Interviewer: The target is a kininogen-type cystatin domain of Salmo salar kininogen: CDDKDVEAAVDLALVKYNQKLPYGNQLALYQILESSKAQNDSCTQYFVEFNSRVTDCPAGGDKVWRDCDYLPTGNKVPRPCKATVHMSETDKKVLAVFCDPVEAP

The starting antibody Fv, with each chain numbered sequentially, is: VH: EVQLVQSGAEVKKPGSSVKVSCKASGGSISNYDWSWVRQAPGQGLEWMGGIDPIEGTANYAQKFQGRVTITADESTSTAYMELSSLRSEDTAVYYCARSRRPRSPLSSWGQGTLVTVSS VL: NFMLTQPHSVSESPGKTVTISCTRSSGSFYSSYAYWYQQRPGSAPTTVIYRGDKRPSGVPDRFSGSIDSSSNSASLTISGLKTEDEADYYCQSFSYSSLQRVFGGGTKLTVL

In silico complex, binder last:
Amino acid sequence: CDDKDVEAAVDLALVKYNQKLPYGNQLALYQILESSKAQNDSCTQYFVEFNSRVTDCPAGGDKVWRDCDYLPTGNKVPRPCKATVHMSETDKKVLAVFCDPVEAP
Amino acid sequence: EVQLVQSGAEVKKPGSSVKVSCKASGGSISNYDWSWVRQAPGQGLEWMGGIDPIEGTANYAQKFQGRVTITADESTSTAYMELSSLRSEDTAVYYCARSRRPRSPLSSWGQGTLVTVSS
Amino acid sequence: NFMLTQPHSVSESPGKTVTISCTRSSGSFYSSYAYWYQQRPGSAPTTVIYRGDKRPSGVPDRFSGSIDSSSNSASLTISGLKTEDEADYYCQSFSYSSLQRVFGGGTKLTVL
Repeated sequence: CDDKDVEAAVDLALVKYNQKLPYGNQLALYQILESSKAQNDSCTQYFVEFNSRVTDCPAGGDKVWRDCDYLPTGNKVPRPCKATVHMSETDKKVLAVFCDPVEAP
Repeated sequence: EVQLVQSGAEVKKPGSSVKVSCKASGGSISNYDWSWVRQAPGQGLEWMGGIDPIEGTANYAQKFQGRVTITADESTSTAYMELSSLRSEDTAVYYCARSRRPRSPLSSWGQGTLVTVSS
Repeated sequence: NFMLTQPHSVSESPGKTVTISCTRSSGSFYSSYAYWYQQRPGSAPTTVIYRGDKRPSGVPDRFSGSIDSSSNSASLTISGLKTEDEADYYCQSFSYSSLQRVFGGGTKLTVL
């Protein structure tokens, strides 16, 4: 769970997830829960599971999740996320990222 | 702007427990994590654990797991650290500190509480 | 968990530049960053660098920080050294896997 490539994969996934948010507030990493990888030739696919929390940074803003504070009120519940990230020497691409939606409120 | 004021120095016997308090004044405590950090004489800083007072969930450094309990009272803006089964090597200054952002700096520090463990 | 390794002490003359290193044993500084604290005798630590390279207001611009991902290390650089810079300096980082804050062992800076 402390592999630096795992941390990079989670970062890329969250950046992509936040870029796609139509409204509301960005998520920031809370805890990396699990990771695994599959390697071939010159590339590695990472499968990561992590919890995130909603931050004070609005969707579409200039800040990256690492620079955002968690919201100070009630909705501090971690939101589960899963992602698949492709990484090679020359290319890094988020193939899929999904975080449970905040239904309430 | 936030001031963290800790309880006074204590002298304890081996095998006993100590509970140190840390009260925040002059600011909001929401969206802040509390940490406890100790420093033995002539030694470096050592993170003991922390707590998110809204969730009430504490997280402890492995070295102190089983001996330390960290709690917080949101209504009084006070955090507590209790260390049990004291040994002479637990003699140290114990600091409380707070951080605002996810994994941000410990930006507000208390004045420190000297705990002396002697027989 | 991981460890942060700092040199035990460094020294340099007034007006010169010193760099204090902090090497992380596992994981990386990329998402968790490095944070630097200054501690003078008898005082609580104060932050001099956050998020690897940023200064809080009130910290002189002769303090700077950097992160080198290839060596998995962070650096605190103090230029134009003054005698008031004599202090202990600690790096600190975080693990998202174990939710731990970890301090380096500290570096005593002597300005001779």

Designer: All structures and binding outcomes here are computed predictions, untested by experiment.

Interviewer: Is it true that L:Y33I, in the light chain, would leave binding unaffected?

Designer: No, predicted binding probably drops. In CDR-L1, L:Tyr33 hydrogen-bonds to the target's helical Arg66 and Asp67. Isoleucine has no hydroxyl and finds no lasting contact. The pose also shifts, so the cost may not be purely local. The starting design remains the baseline.

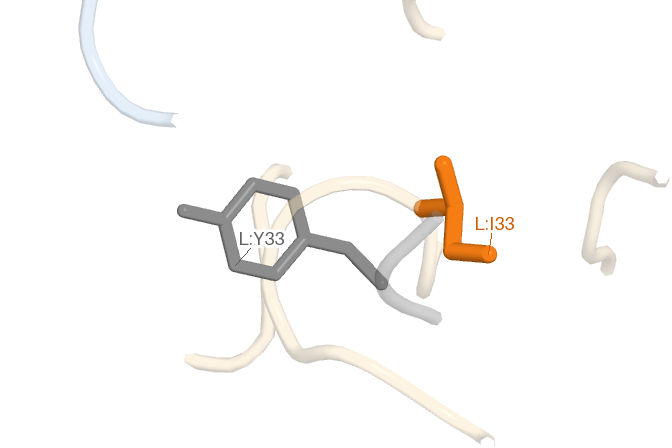
L:Y33I, with the old binder overlaid on the new pose, the old side chain gray and the new orange; target residues, otherwise blue, are too distant to appear. The close-ups each come from a single predicted structure, whose polar contacts are dashed; the description keeps to bonds found in a majority of the models.

Interviewer: Any binding benefit from L:S97T?

Designer: Yes, a predicted benefit, and this becomes the baseline. The CDR-L3 residue keeps its backbone hydrogen bond to target Gln31 but gives up contacts with Cys1 and Asp2. Those changes don't explain the gain.

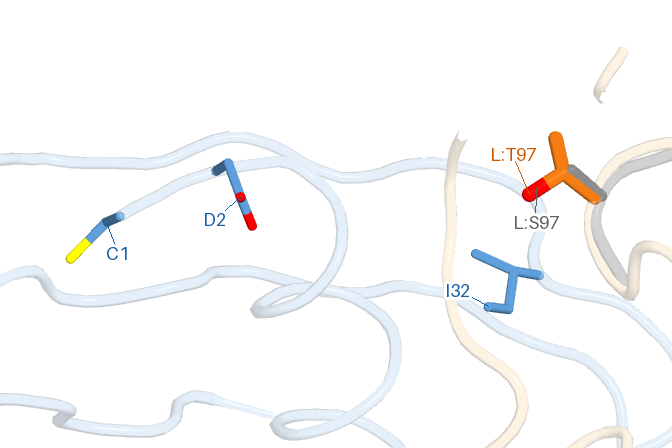
L:S97T with target Cys1, Asp2 and Ile32.

Interviewer: Taking heavy and light chains together, is H:P102I+L:Y96V an upgrade or a downgrade?

Designer: A predicted downgrade, so the baseline stays. H:Pro102 in CDR-H3 rests against target Tyr70, whereas isoleucine only grazes Tyr30. In CDR-L3, L:Val96 still meets target Leu29 and Ile32 but lacks the tyrosine's reach to Trp65. Lost packing at either site could be responsible.

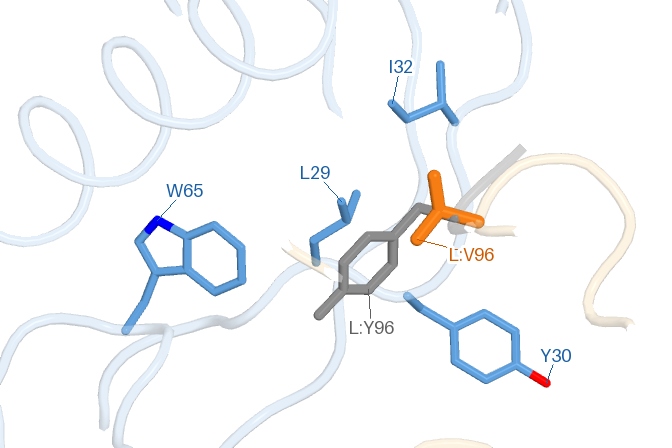
L:Y96V with target Leu29, Tyr30, Ile32 and Trp65.

Interviewer: Good or bad for binding: L:S31L?

Designer: Good, by a slight predicted margin, and it is carried forward. Serine at this CDR-L1 position touches target Trp65. Leucine keeps that contact and extends to Glu7 and Asp11 on a helix. Covering more surface may help, although some neighboring contacts disappear.

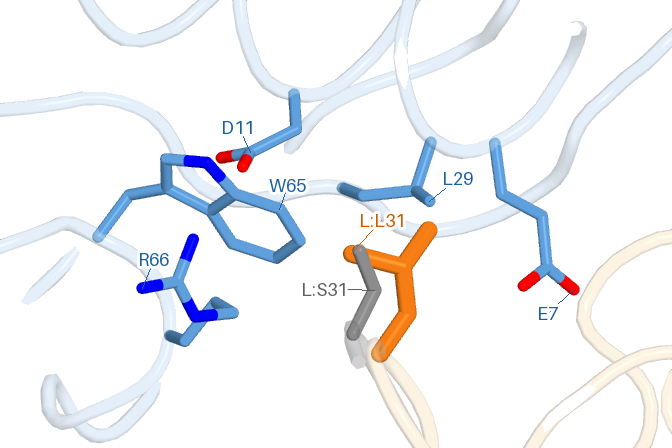
L:S31L with target Glu7, Asp11, Leu29, Trp65 and Arg66.

Interviewer: So if I introduce L:Y30R, does binding go down?

Designer: No, it is predicted to rise slightly, giving a new baseline. The CDR-L1 tyrosine's hydrogen bond to target Asp11 becomes a salt bridge, and arginine also lies against Ala8. A positive charge is a natural match for this acidic helix, but that doesn't establish charge as the cause.

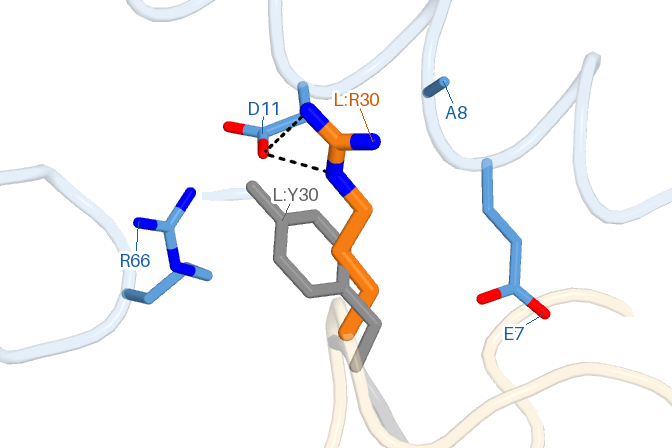
L:Y30R with target Glu7, Ala8, Asp11 and Arg66.

Interviewer: What's the binding verdict on H:R101Q?

Designer: Indifferent: no real change is predicted, so arginine stays. In CDR-H3, it forms a salt bridge with Asp69 in a target loop. Glutamine instead hydrogen-bonds to Asp69 and the Tyr70 backbone, which suggests a neutral polar group can serve here too.

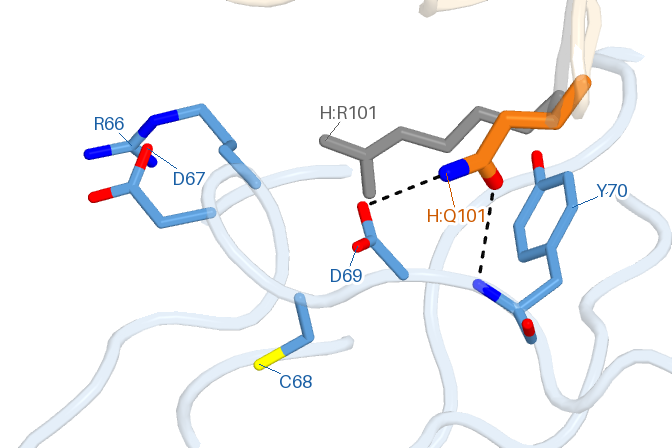
H:R101Q with the target stretch from Arg66 to Tyr70.

Interviewer: Is it true that H:R103Y+L:L99V would leave binding unaffected?

Designer: Yes, essentially unaffected in the prediction, and neither is kept. H:Arg103 in CDR-H3 hydrogen-bonds to the target backbone at Trp65, Arg66 and Cys68. Tyrosine instead bonds to the backbone of target Tyr30 and sits against that residue and Tyr70, perhaps an even trade. In CDR-L3, L:Val99 adds target Tyr30 to leucine's contact with Gln31.

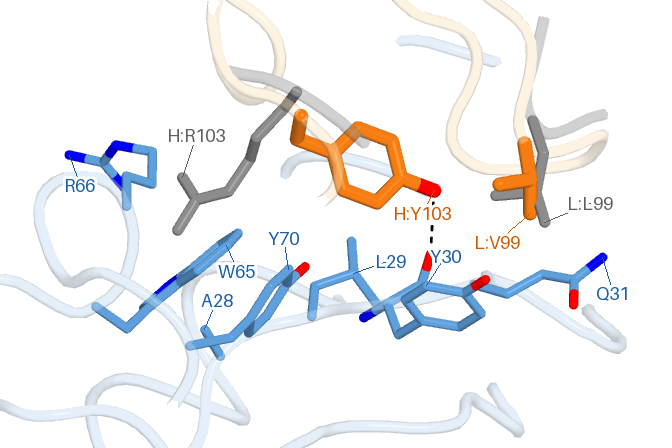
H:R103Y+L:L99V with target residues including Tyr30, Gln31, Trp65, Arg66 and Tyr70.

Interviewer: Any binding benefit from L:R30D?

Designer: No predicted benefit, no harm, and the baseline stands. Reversing the charge removes the salt bridge to target Asp11 and the packing against Ala8, leaving a faint touch on Arg66. Evidently that bridge is dispensable in the model. New contacts from H:Asn31 to target Tyr70 and Leu71 may compensate.

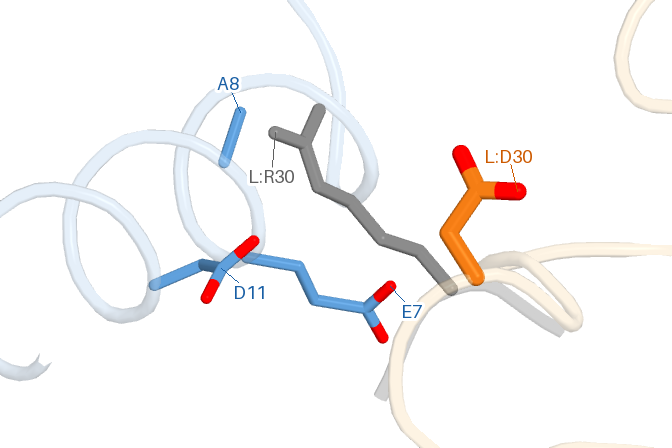
L:R30D with target Glu7, Ala8 and Asp11.

Interviewer: Is the variant with L:L99V alone an upgrade or a downgrade?

Designer: Neither; it is modelled as a sideways move, so leucine remains. Valine again keeps target Gln31 and picks up Tyr30. Either aliphatic side chain seems adequate against this strand.

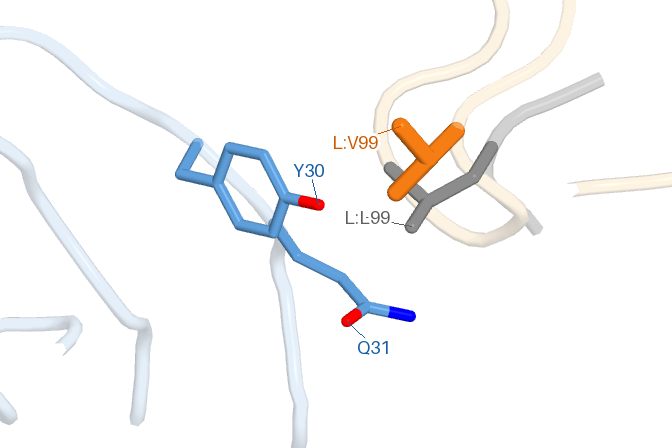
L:L99V with target Tyr30 and Gln31.

Interviewer: Good or bad for binding: L:R30G+L:Y33G?

Designer: Neither good nor bad, as predicted here, and the baseline is unchanged. The glycines give up arginine's contacts with target Ala8 and Asp11, and tyrosine's with Arg66 and Asp67. The pose shifts, bringing H:Pro102 against Trp65 and Arg66, which may offset the losses. So losing L:Tyr33 isn't always costly, despite the isoleucine result.

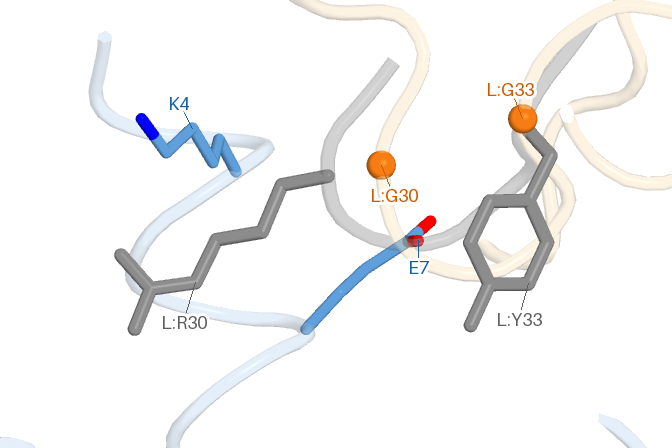
L:R30G+L:Y33G with target Lys4 and Glu7, the old binder overlaid on the new pose.

Interviewer: So if I introduce L:T97Y, does binding go down?

Designer: No, predicted binding holds steady, and threonine stays. Tyrosine preserves the backbone hydrogen bond to target Gln31 and adds packing against Asp3 and Ile32. There appears to be room for a ring, but no reward for it.

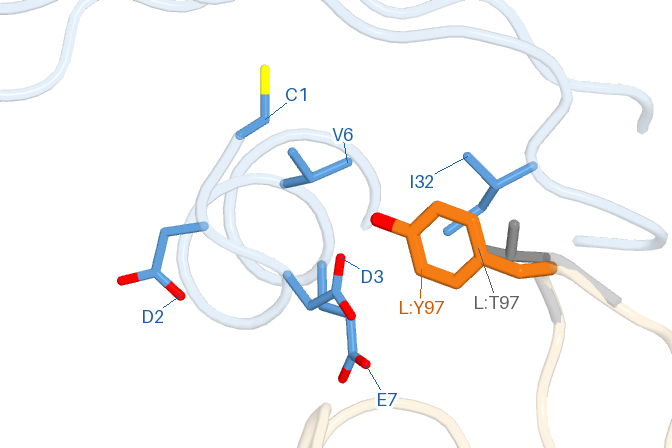
L:T97Y with target residues including Cys1, Asp3, Glu7 and Ile32.

Interviewer: What's the binding verdict on L:Y96F+L:T97S?

Designer: Indifferent: computed binding hardly changes, so neither is adopted. Like tyrosine, phenylalanine lies against target Leu29, Tyr30 and Ile32 and pairs its backbone with Ile32, suggesting the hydroxyl is unnecessary. Serine keeps the Gln31 bond and regains Cys1. Threonine's earlier advantage doesn't show here, though the paired substitution could mask it.

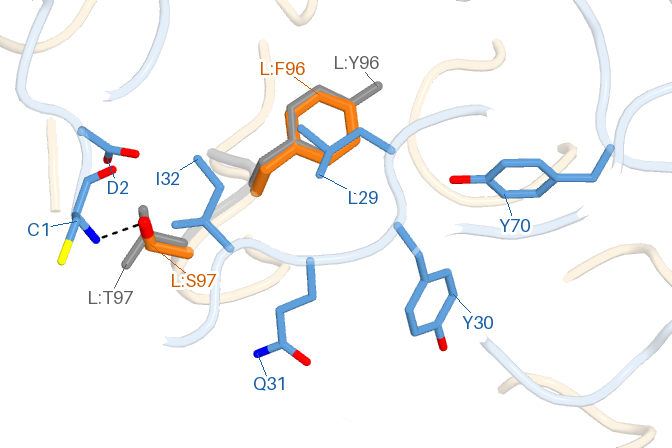
L:Y96F+L:T97S with target residues including Cys1 and Leu29 through Ile32.

Interviewer: Is it true that L:Y96N would leave binding unaffected?

Designer: No, predicted binding drops sharply, and tyrosine is retained. Asparagine keeps the backbone bond to target Ile32, still touches Leu29 and Ile32, and even hydrogen-bonds to Glu7. But it loses Tyr30, and heavy-chain salt bridges to Arg53 and Asp69 also go. Taken with the valine and phenylalanine variants, this suggests the hydrophobic strand prefers a broad aromatic ring.

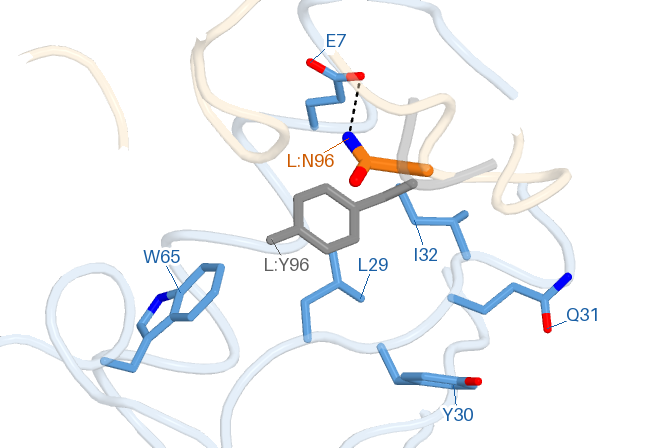
L:Y96N with target Glu7, Leu29 through Ile32, and Trp65.

Interviewer: Any binding benefit from H:E55L+H:L106F?

Designer: Yes, a slight predicted benefit, and both join the baseline. In CDR-H2, H:Glu55 has a salt bridge to target Arg53 and a hydrogen bond to Tyr30. Leucine trades those for packing against Tyr30 and Pro78, whose rings plausibly suit a nonpolar partner. At H:106 in CDR-H3, neither residue contacts the target consistently, but an indirect effect is possible, so the credit can't be divided.

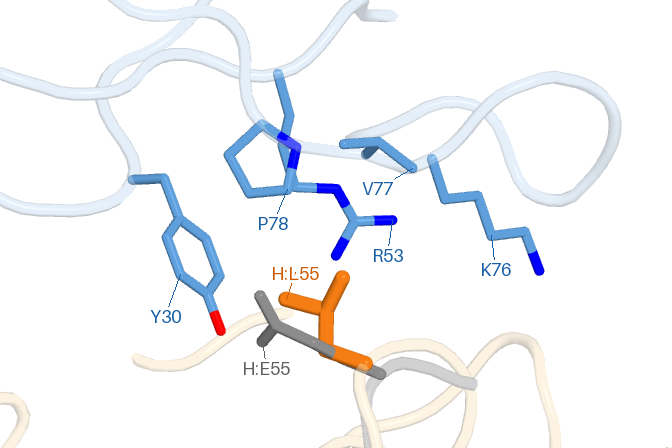
H:E55L with target Tyr30, Arg53, Lys76, Val77 and Pro78.

Interviewer: Which variant ranks highest overall?

Designer: The one carrying L:S97T+L:S31L+L:Y30R+H:E55L+H:L106F. It is predicted to bind far better than the start, with a confidently modelled interface. Its sequence is: VH: EVQLVQSGAEVKKPGSSVKVSCKASGGSISNYDWSWVRQAPGQGLEWMGGIDPILGTANYAQKFQGRVTITADESTSTAYMELSSLRSEDTAVYYCARSRRPRSPFSSWGQGTLVTVSS VL: NFMLTQPHSVSESPGKTVTISCTRSSGSFRLSYAYWYQQRPGSAPTTVIYRGDKRPSGVPDRFSGSIDSSSNSASLTISGLKTEDEADYYCQSFSYTSLQRVFGGGTKLTVL

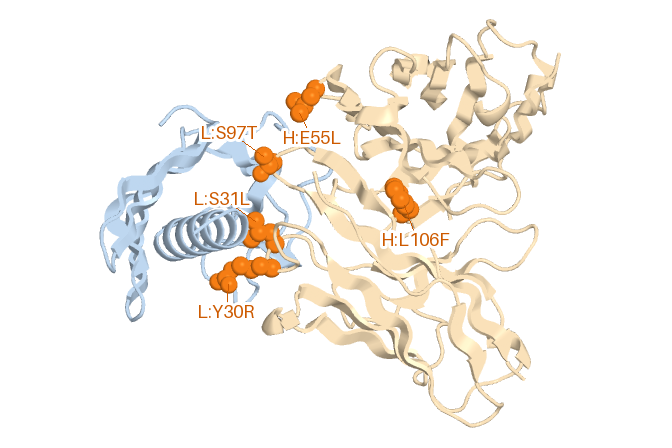
The final complex, with the target pale blue, the binder pale orange and side chains that differ from the start as orange spheres.

Interviewer: What does this target want from a binder?

Designer: Most clearly, the predictions favor an aromatic residue at L:96, covering target Leu29, Tyr30 and Ile32 while its backbone pairs with the strand. Next door, threonine or tyrosine serves at L:97, and leucine or valine at L:99.

Against the target's helices, they slightly favor leucine over serine at L:31 and arginine over tyrosine at L:30, though aspartate does about as well as arginine. L:Tyr33 contacts Arg66 and Asp67 and is reasonable to keep.

On the heavy chain, H:Arg101 and H:Arg103 engage the target from Trp65 to Tyr70, but other hydrogen-bonding side chains appear acceptable. H:Asp52 forms a salt bridge with Arg53, though no variant tests it directly. H:Leu55, against Tyr30 and Pro78, is slightly favored in combination with H:Phe106.

The predictions argue against a small polar residue such as asparagine at L:96, against H:P102I+L:Y96V, and probably against isoleucine at L:33. Overall, they tolerate losing individual salt bridges much better than losing the aromatic cover over the target's strand.